Researcher: The target is a DUF4329 domain-containing protein from Gammaproteobacteria.

Target sequence: MRHGRTFSNSLKFKTQHDAAFYALRINSTSISENREHGGLIYRNSDGSYSFTGPTAGDKRSVDPRNAPAPNGANVTAYYHTHGAYNLKYNDEDFSTNGDIPYAKRNKMNGYLATPMGKIKYYDYTNDVIKVLQQ

Starting minibinder: EPDVEIDVNPAEMMQNPGQLKILLWFILDETPDNPEIRAIARRLLRAAESGSLSEDSLRLFERLLRLVKEYAERQNGSGSRGRRHIRVRIRHN

Computed backbone of the complex, before any changes:
Amino acid sequence: MRHGRTFSNSLKFKTQHDAAFYALRINSTSISENREHGGLIYRNSDGSYSFTGPTAGDKRSVDPRNAPAPNGANVTAYYHTHGAYNLKYNDEDFSTNGDIPYAKRNKMNGYLATPMGKIKYYDYTNDVIKVLQQ
Amino acid sequence: EPDVEIDVNPAEMMQNPGQLKILLWFILDETPDNPEIRAIARRLLRAAESGSLSEDSLRLFERLLRLVKEYAERQNGSGSRGRRHIRVRIRHN
């Protein structure tokens, strides 16, 4: 079956933030299942943005590239969730030994939905984290 | 230009429950004043969440998309207050 590479662009948004905000609504599922979800955000030829996935990971990881963008797409960001709240780990932040190196290595900005329901943004170019929601 | 374009092949979407749920949540956010659309969206959302999507679910989803398309066209033509400009394109293989 050759159709896996032709996955449709179901939603197209004017802005990258909007694509991420809607993709990250999967956070309620991530919390209830206590597993990460994630995917990529890419810019379409008309300047709009779309998201891939979400693909499901495990309690502590997801690979957004398991929900690949169309061939040749301009991938500009990734998004993921951190599952359910855990007192033992700092699930409210991008991890310094996983999430941030991943963003830098791949030259992608990052979006994170946290167990407490915040949406955070990592600007890999300036190495800055911003809280976009809550 | 639209704020959001829904560009969907319904049969393909049924194979991606995560993305289907996100689309259904978007539809619920954008149709507070349409009980028929909301009822269908909620029924599909329950099926997606419970892993019970069926052949009947696909037919219901196709109906939902037609209703949303018609709703969006009415809203775009009426200068909707505080509503996103939505375009719906339904594709078939």

Modeller: None of these binders has been made or tested; all structures and outcomes are computed.

Researcher: Judge the I22G variant: does predicted binding drop?

Modeller: Yes, sharply. Binder I22, in helix 2, rests against target A23, F51 and P54. With glycine, the binder cannot be placed reliably, probably because that hydrophobic patch loses its partner. Glycine may also loosen the helix.

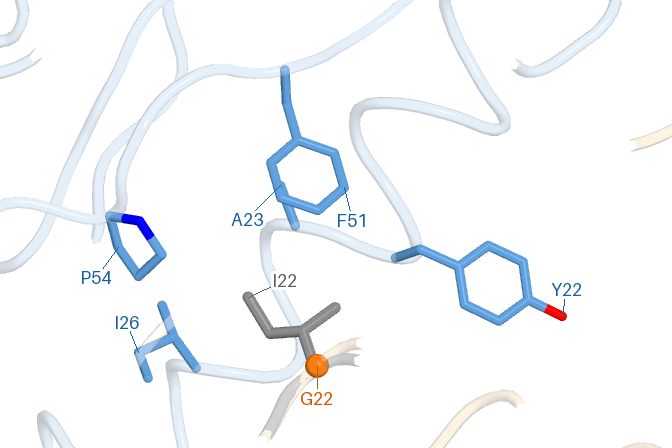
I22G overlaid on the earlier pose, with the old side chain gray, the new residue orange, and target Y22, A23, I26, F51 and P54 blue. In every panel, a dashed line is a polar contact in that particular model; some don't hold up in repeat predictions, and the text doesn't count them.

Researcher: Does R84H weaken or strengthen the modelled association?

Modeller: Neither. Binder R84, in strand 2, forms a salt bridge with target D18 and both packs against and hydrogen-bonds to target Y22. Histidine only grazes that tyrosine, so these contacts seem dispensable. The starting design remains the current lead.

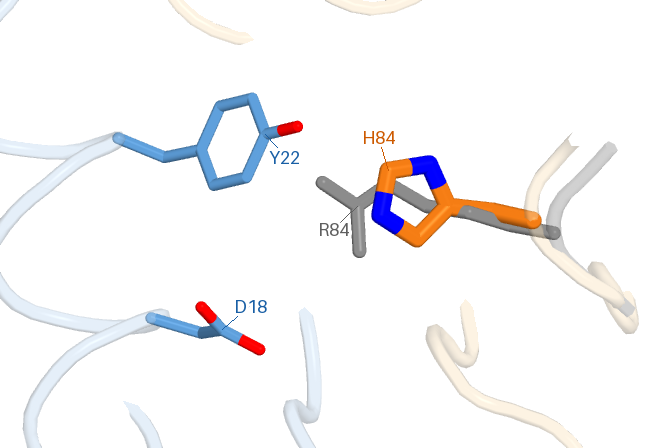
R84H beside target D18 and Y22.

Researcher: I'm tempted to drop D29P. Would I miss a better binder?

Modeller: No, predicted binding declines. Binder D29, in helix 2, loses its salt bridge to target R25. Proline is uncharged and tends to disrupt helices, which may outweigh the contacts gained elsewhere.

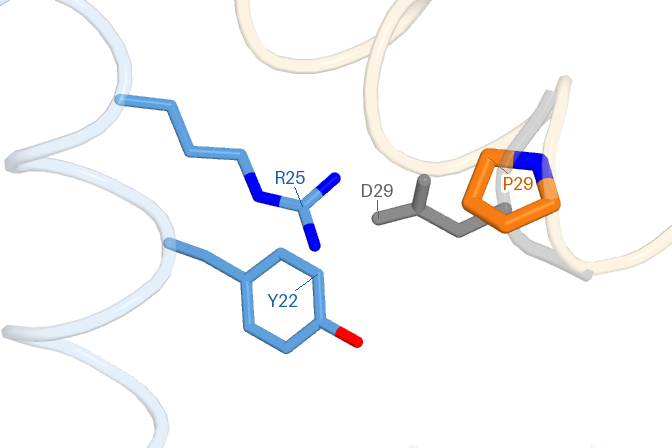
D29P beside target Y22 and R25.

Researcher: Judge R91H: does computed binding fall?

Modeller: No, it climbs, and this becomes the current lead. Binder R91, in strand 2, brushes target S8 and N9, while histidine makes no lasting contact. Binder I6 also leaves target L11, so the contacts don't explain the gain.

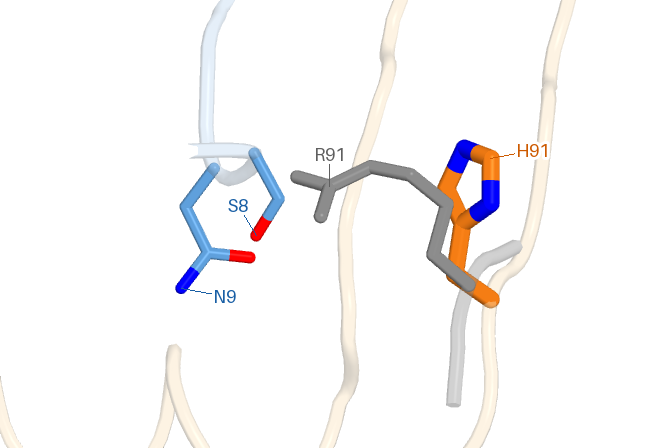
R91H with target S8 and N9.

Researcher: Does E5N/R84H weaken or strengthen predicted binding?

Modeller: It weakens it. In strand 1, binder N5 keeps glutamate's backbone hydrogen bond to target K12 but loses its packing there. Binder H84 again gives up the bonds to target D18 and Y22. R84H alone was neutral earlier, which points tentatively to E5N.

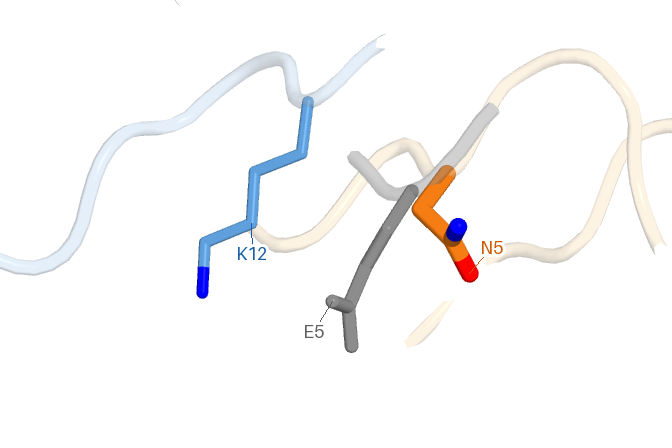
E5N beside target K12.

Researcher: Would skipping K21H/F26Y mean missing a better binder?

Modeller: No, modelled binding falls steeply. In helix 2, binder H21 loses lysine's hydrogen bond to target T29, while binder Y26 lies against target Y22 as phenylalanine does. The salt bridge from binder D3 to target K14 also goes. This variant cannot separate the two replacements.

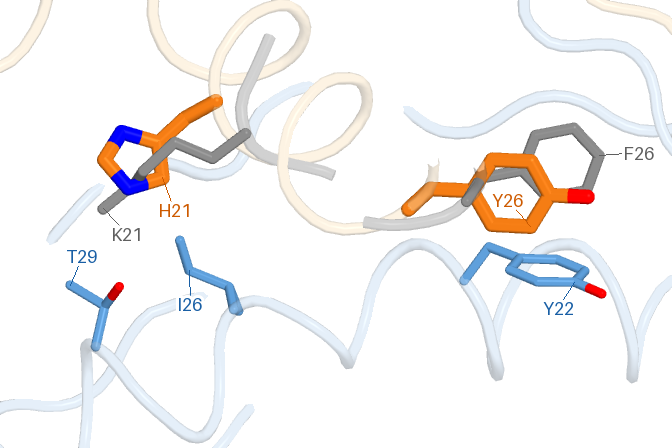
K21H/F26Y beside target Y22, I26 and T29.

Researcher: Judge I22A: is binding expected to drop?

Modeller: Yes, it drops. Binder I22 covers target Y22, A23, F51 and P54, whereas alanine just reaches target L11 and the binder shifts. A methyl group seems too small to hold this patch.

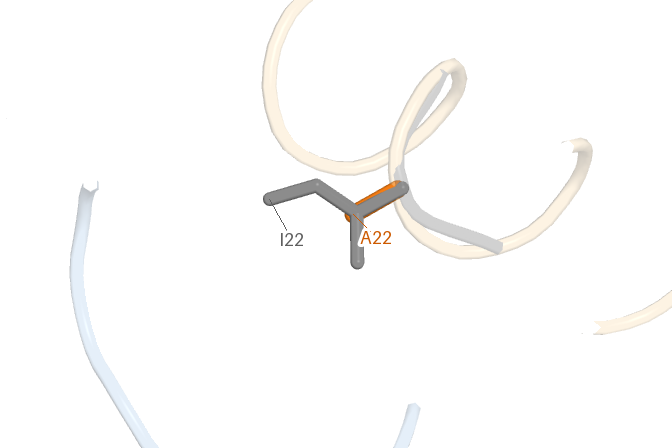
I22A with the old binder overlaid on the new pose and no target residue near enough to draw.

Researcher: Does D3E/Q19A loosen or tighten the predicted association?

Modeller: It loosens it. Binder D3, in a loop, holds target K14 through a backbone hydrogen bond and a salt bridge; glutamate keeps neither. In helix 2, alanine loses binder Q19's packing against target F51 and its hydrogen bond to the target G53 backbone. Either replacement could be responsible.

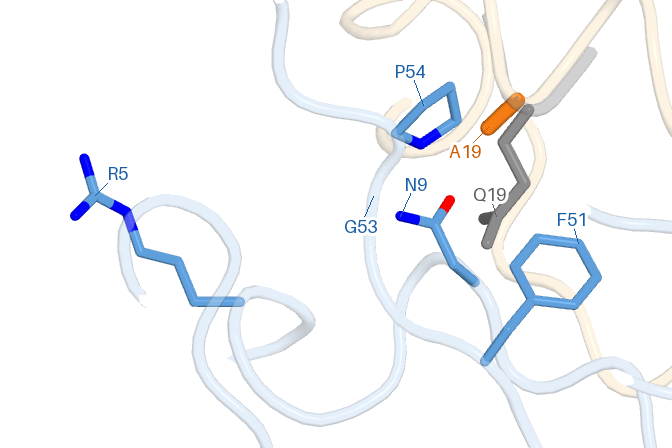
Q19A with target R5, N9, F51, G53 and P54.

Researcher: I'm tempted to drop W25F/F26Y. Would I miss a better binder?

Modeller: Yes, keep it; predicted binding improves, making it the current lead. In helix 2, binder F25 lies against target R25 as tryptophan does, and binder Y26 now meets both target Y22 and R25. Binder I22 reaches that arginine too. Aromatic rings suit arginine's long chain and flat charged tip, though neither replacement earns individual credit here.

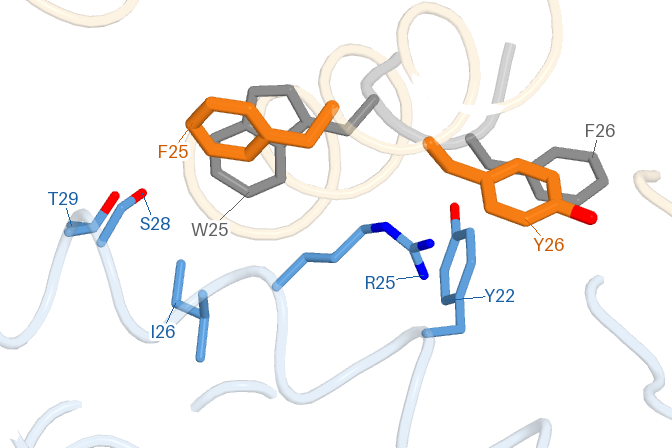
W25F/F26Y beside target Y22, R25, I26, S28 and T29.

Researcher: Judge I40M: does modelled binding drop?

Modeller: No, it rises, and M40 joins the current lead. Neither residue at this position in binder helix 3 steadily touches the target. Altered packing within the binder is possible, but the contacts give no explanation.

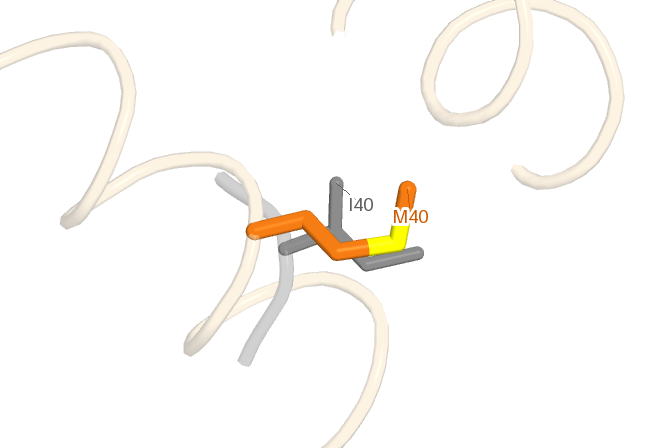
I40M, with no target residue near enough to draw.

Researcher: Does I22T weaken or strengthen computed binding?

Modeller: It weakens it. Threonine keeps isoleucine's contacts with target Y22 and A23 but loses target R25, I26 and P54. Together with glycine and alanine, this suggests that the position needs nonpolar bulk.

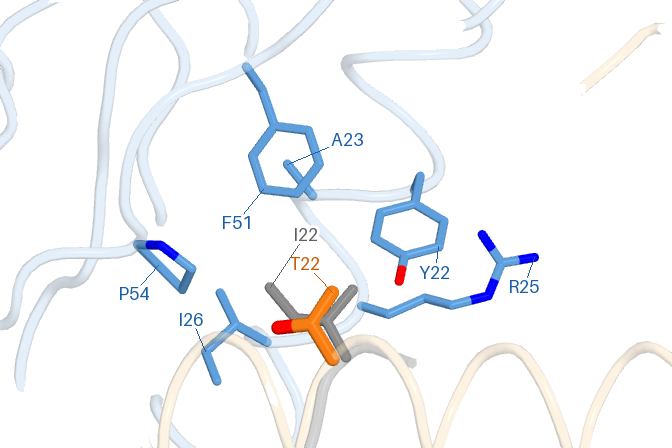
I22T with target Y22, A23, R25, I26, F51 and P54.

Researcher: Would leaving out M13L/F25Y cost me a better binder?

Modeller: No, predicted binding is far weaker. Binder M13, in helix 1, rests on target N9, which leucine hardly reaches. Binder Y25 keeps target R25, adds target S28 and hydrogen-bonds to target T29, while binder I22 loses target R25. Added contacts evidently don't guarantee a gain.

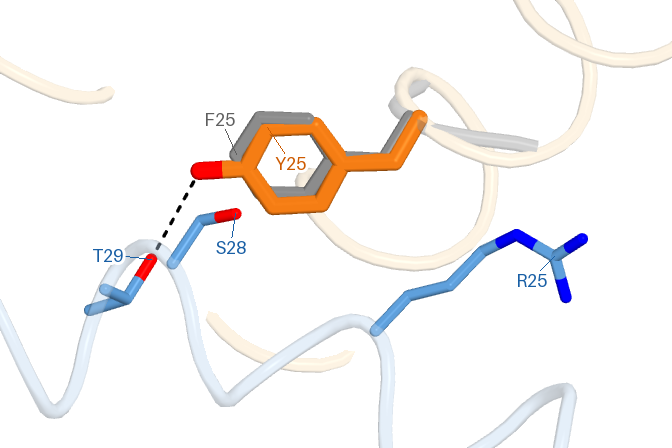
F25Y beside target R25, S28 and T29.

Researcher: Judge K21I: does predicted binding drop?

Modeller: Yes, greatly. Binder K21 only skims target T29 and E33, and isoleucine skims target I26 and T29. However, binder I22 and Y26 both lose target R25. That rearrangement may matter, as may removing a positive charge near target E33.

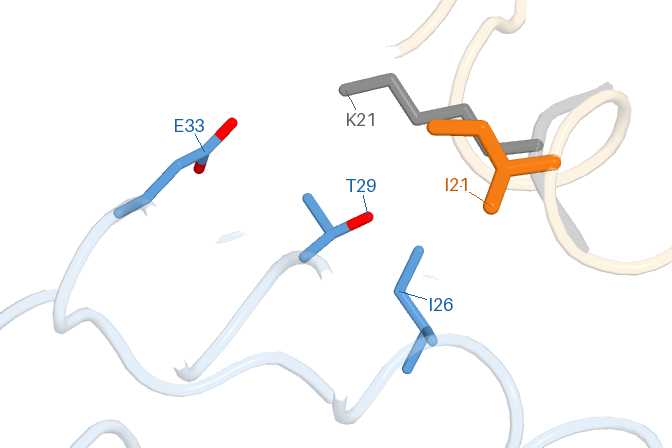
K21I beside target I26, T29 and E33.

Researcher: Does Q19F weaken or strengthen the modelled association?

Modeller: It weakens it. Phenylalanine keeps target F51 and spreads onto target N9, S10 and L11, but cannot make glutamine's hydrogen bond to target G53. Binder D3 also loses its backbone bond to target K14. The added packing apparently fails to compensate.

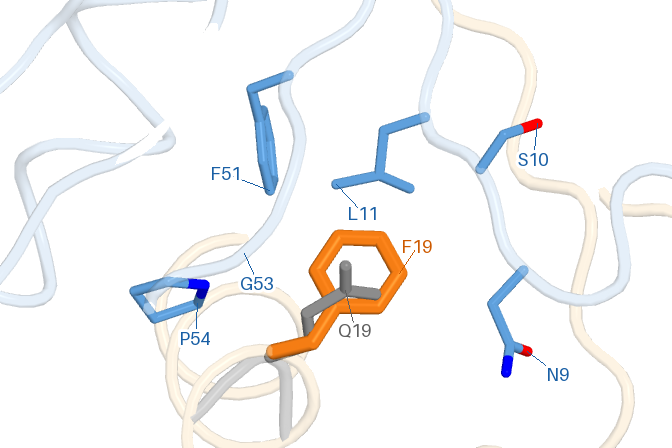
Q19F with target N9, S10, L11, F51, G53 and P54.

Researcher: I'm tempted to drop Y26F. Would I miss a better binder?

Modeller: No, computed binding falls sharply. Without its hydroxyl, the ring keeps target Y22 but loses target R25, as does binder I22. This reversal isolates tyrosine's value in the current lead and hints that K21H hurt the earlier K21H/F26Y variant.

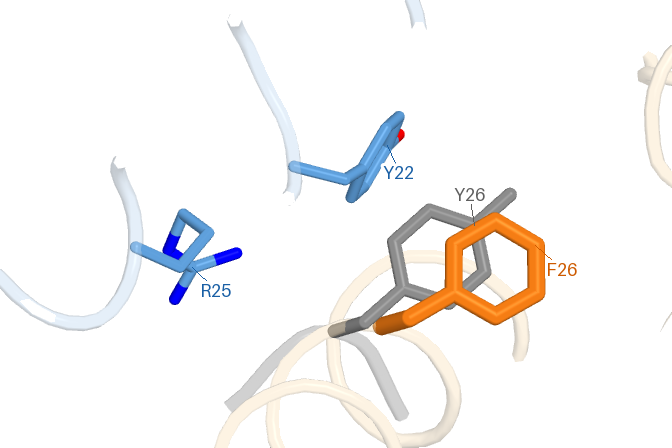
Y26F beside target Y22 and R25.

Researcher: Judge N16K: is binding expected to fall?

Modeller: Yes, by a lot. Binder N16, in a loop, grazes target G53, while lysine grazes target N9. Those light contacts explain little, but binder I22 loses target Y22 and R25, and binder Y26 also loses that arginine. The loop may help position helix 2.

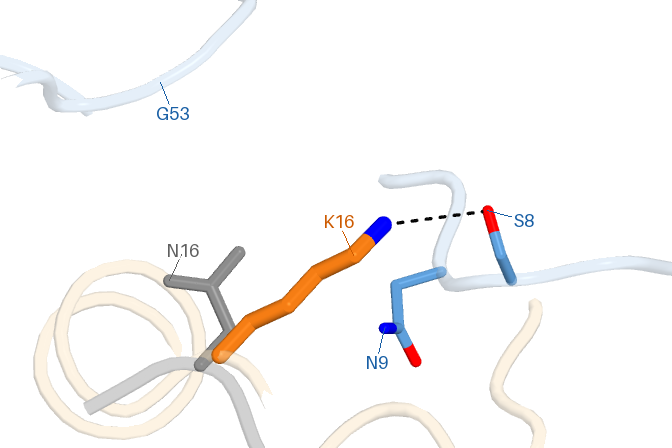
N16K with target S8, N9 and G53.

Researcher: Does M13L alone weaken or strengthen predicted binding?

Modeller: It weakens it. Both methionine and leucine sit against target N9 here, so the contacts don't show why. The larger loss with M13L/F25Y suggests that F25Y adds its own cost in that pairing.

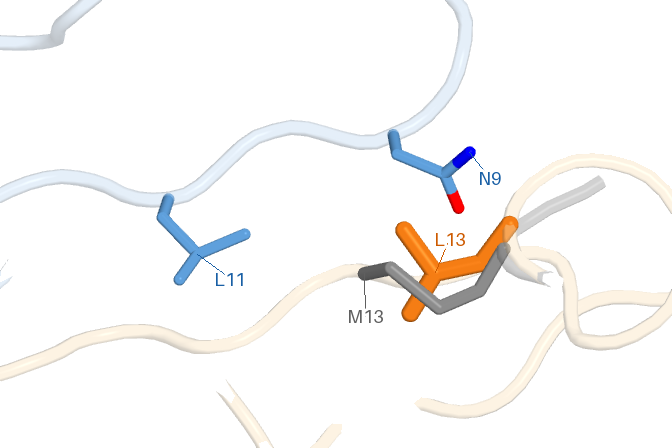
M13L beside target N9 and L11.

Researcher: Which design is best overall?

Modeller: The one carrying W25F/F26Y/I40M/R91H. It is predicted to bind far better than the start, with a confidently modelled interface.

Final sequence: EPDVEIDVNPAEMMQNPGQLKILLFYILDETPDNPEIRAMARRLLRAAESGSLSEDSLRLFERLLRLVKEYAERQNGSGSRGRRHIRVRIHHN

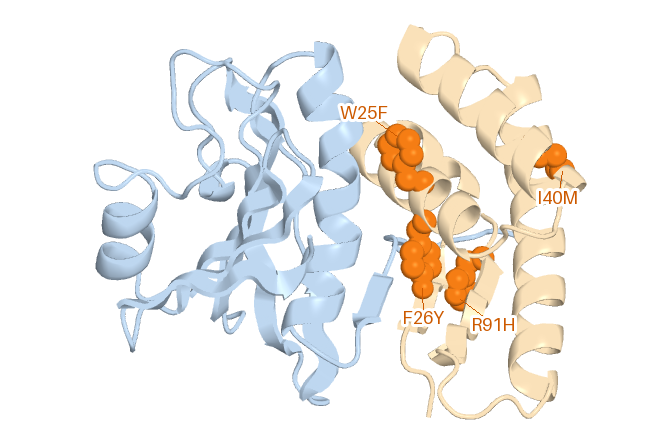
The final complex, with the target pale blue, the binder pale orange and side chains that differ from the start as orange spheres.

Researcher: What does this target want from a binder?

Modeller: The predictions favor an extended segment whose D3, E5 and D7 pair backbone to backbone with target K14, K12 and S10, with binder D3 adding a salt bridge.

In helix 2, they favor bulky, nonpolar I22 against target Y22, A23, I26 and P54, and Q19 to meet target F51 while hydrogen-bonding to target G53. Target R25 is best surrounded by binder I22, F25, Y26 and acidic D29, with tyrosine clearly preferred over phenylalanine at binder position 26.

They also favor keeping binder M13, N16 and K21 and adopting M40 and H91, although direct contacts explain little of this. Avoid small or polar residues at binder position 22, proline at 29, lysine at 16, isoleucine at 21 and leucine at 13. Be wary of replacements such as Q19F that gain packing at the expense of existing hydrogen bonds.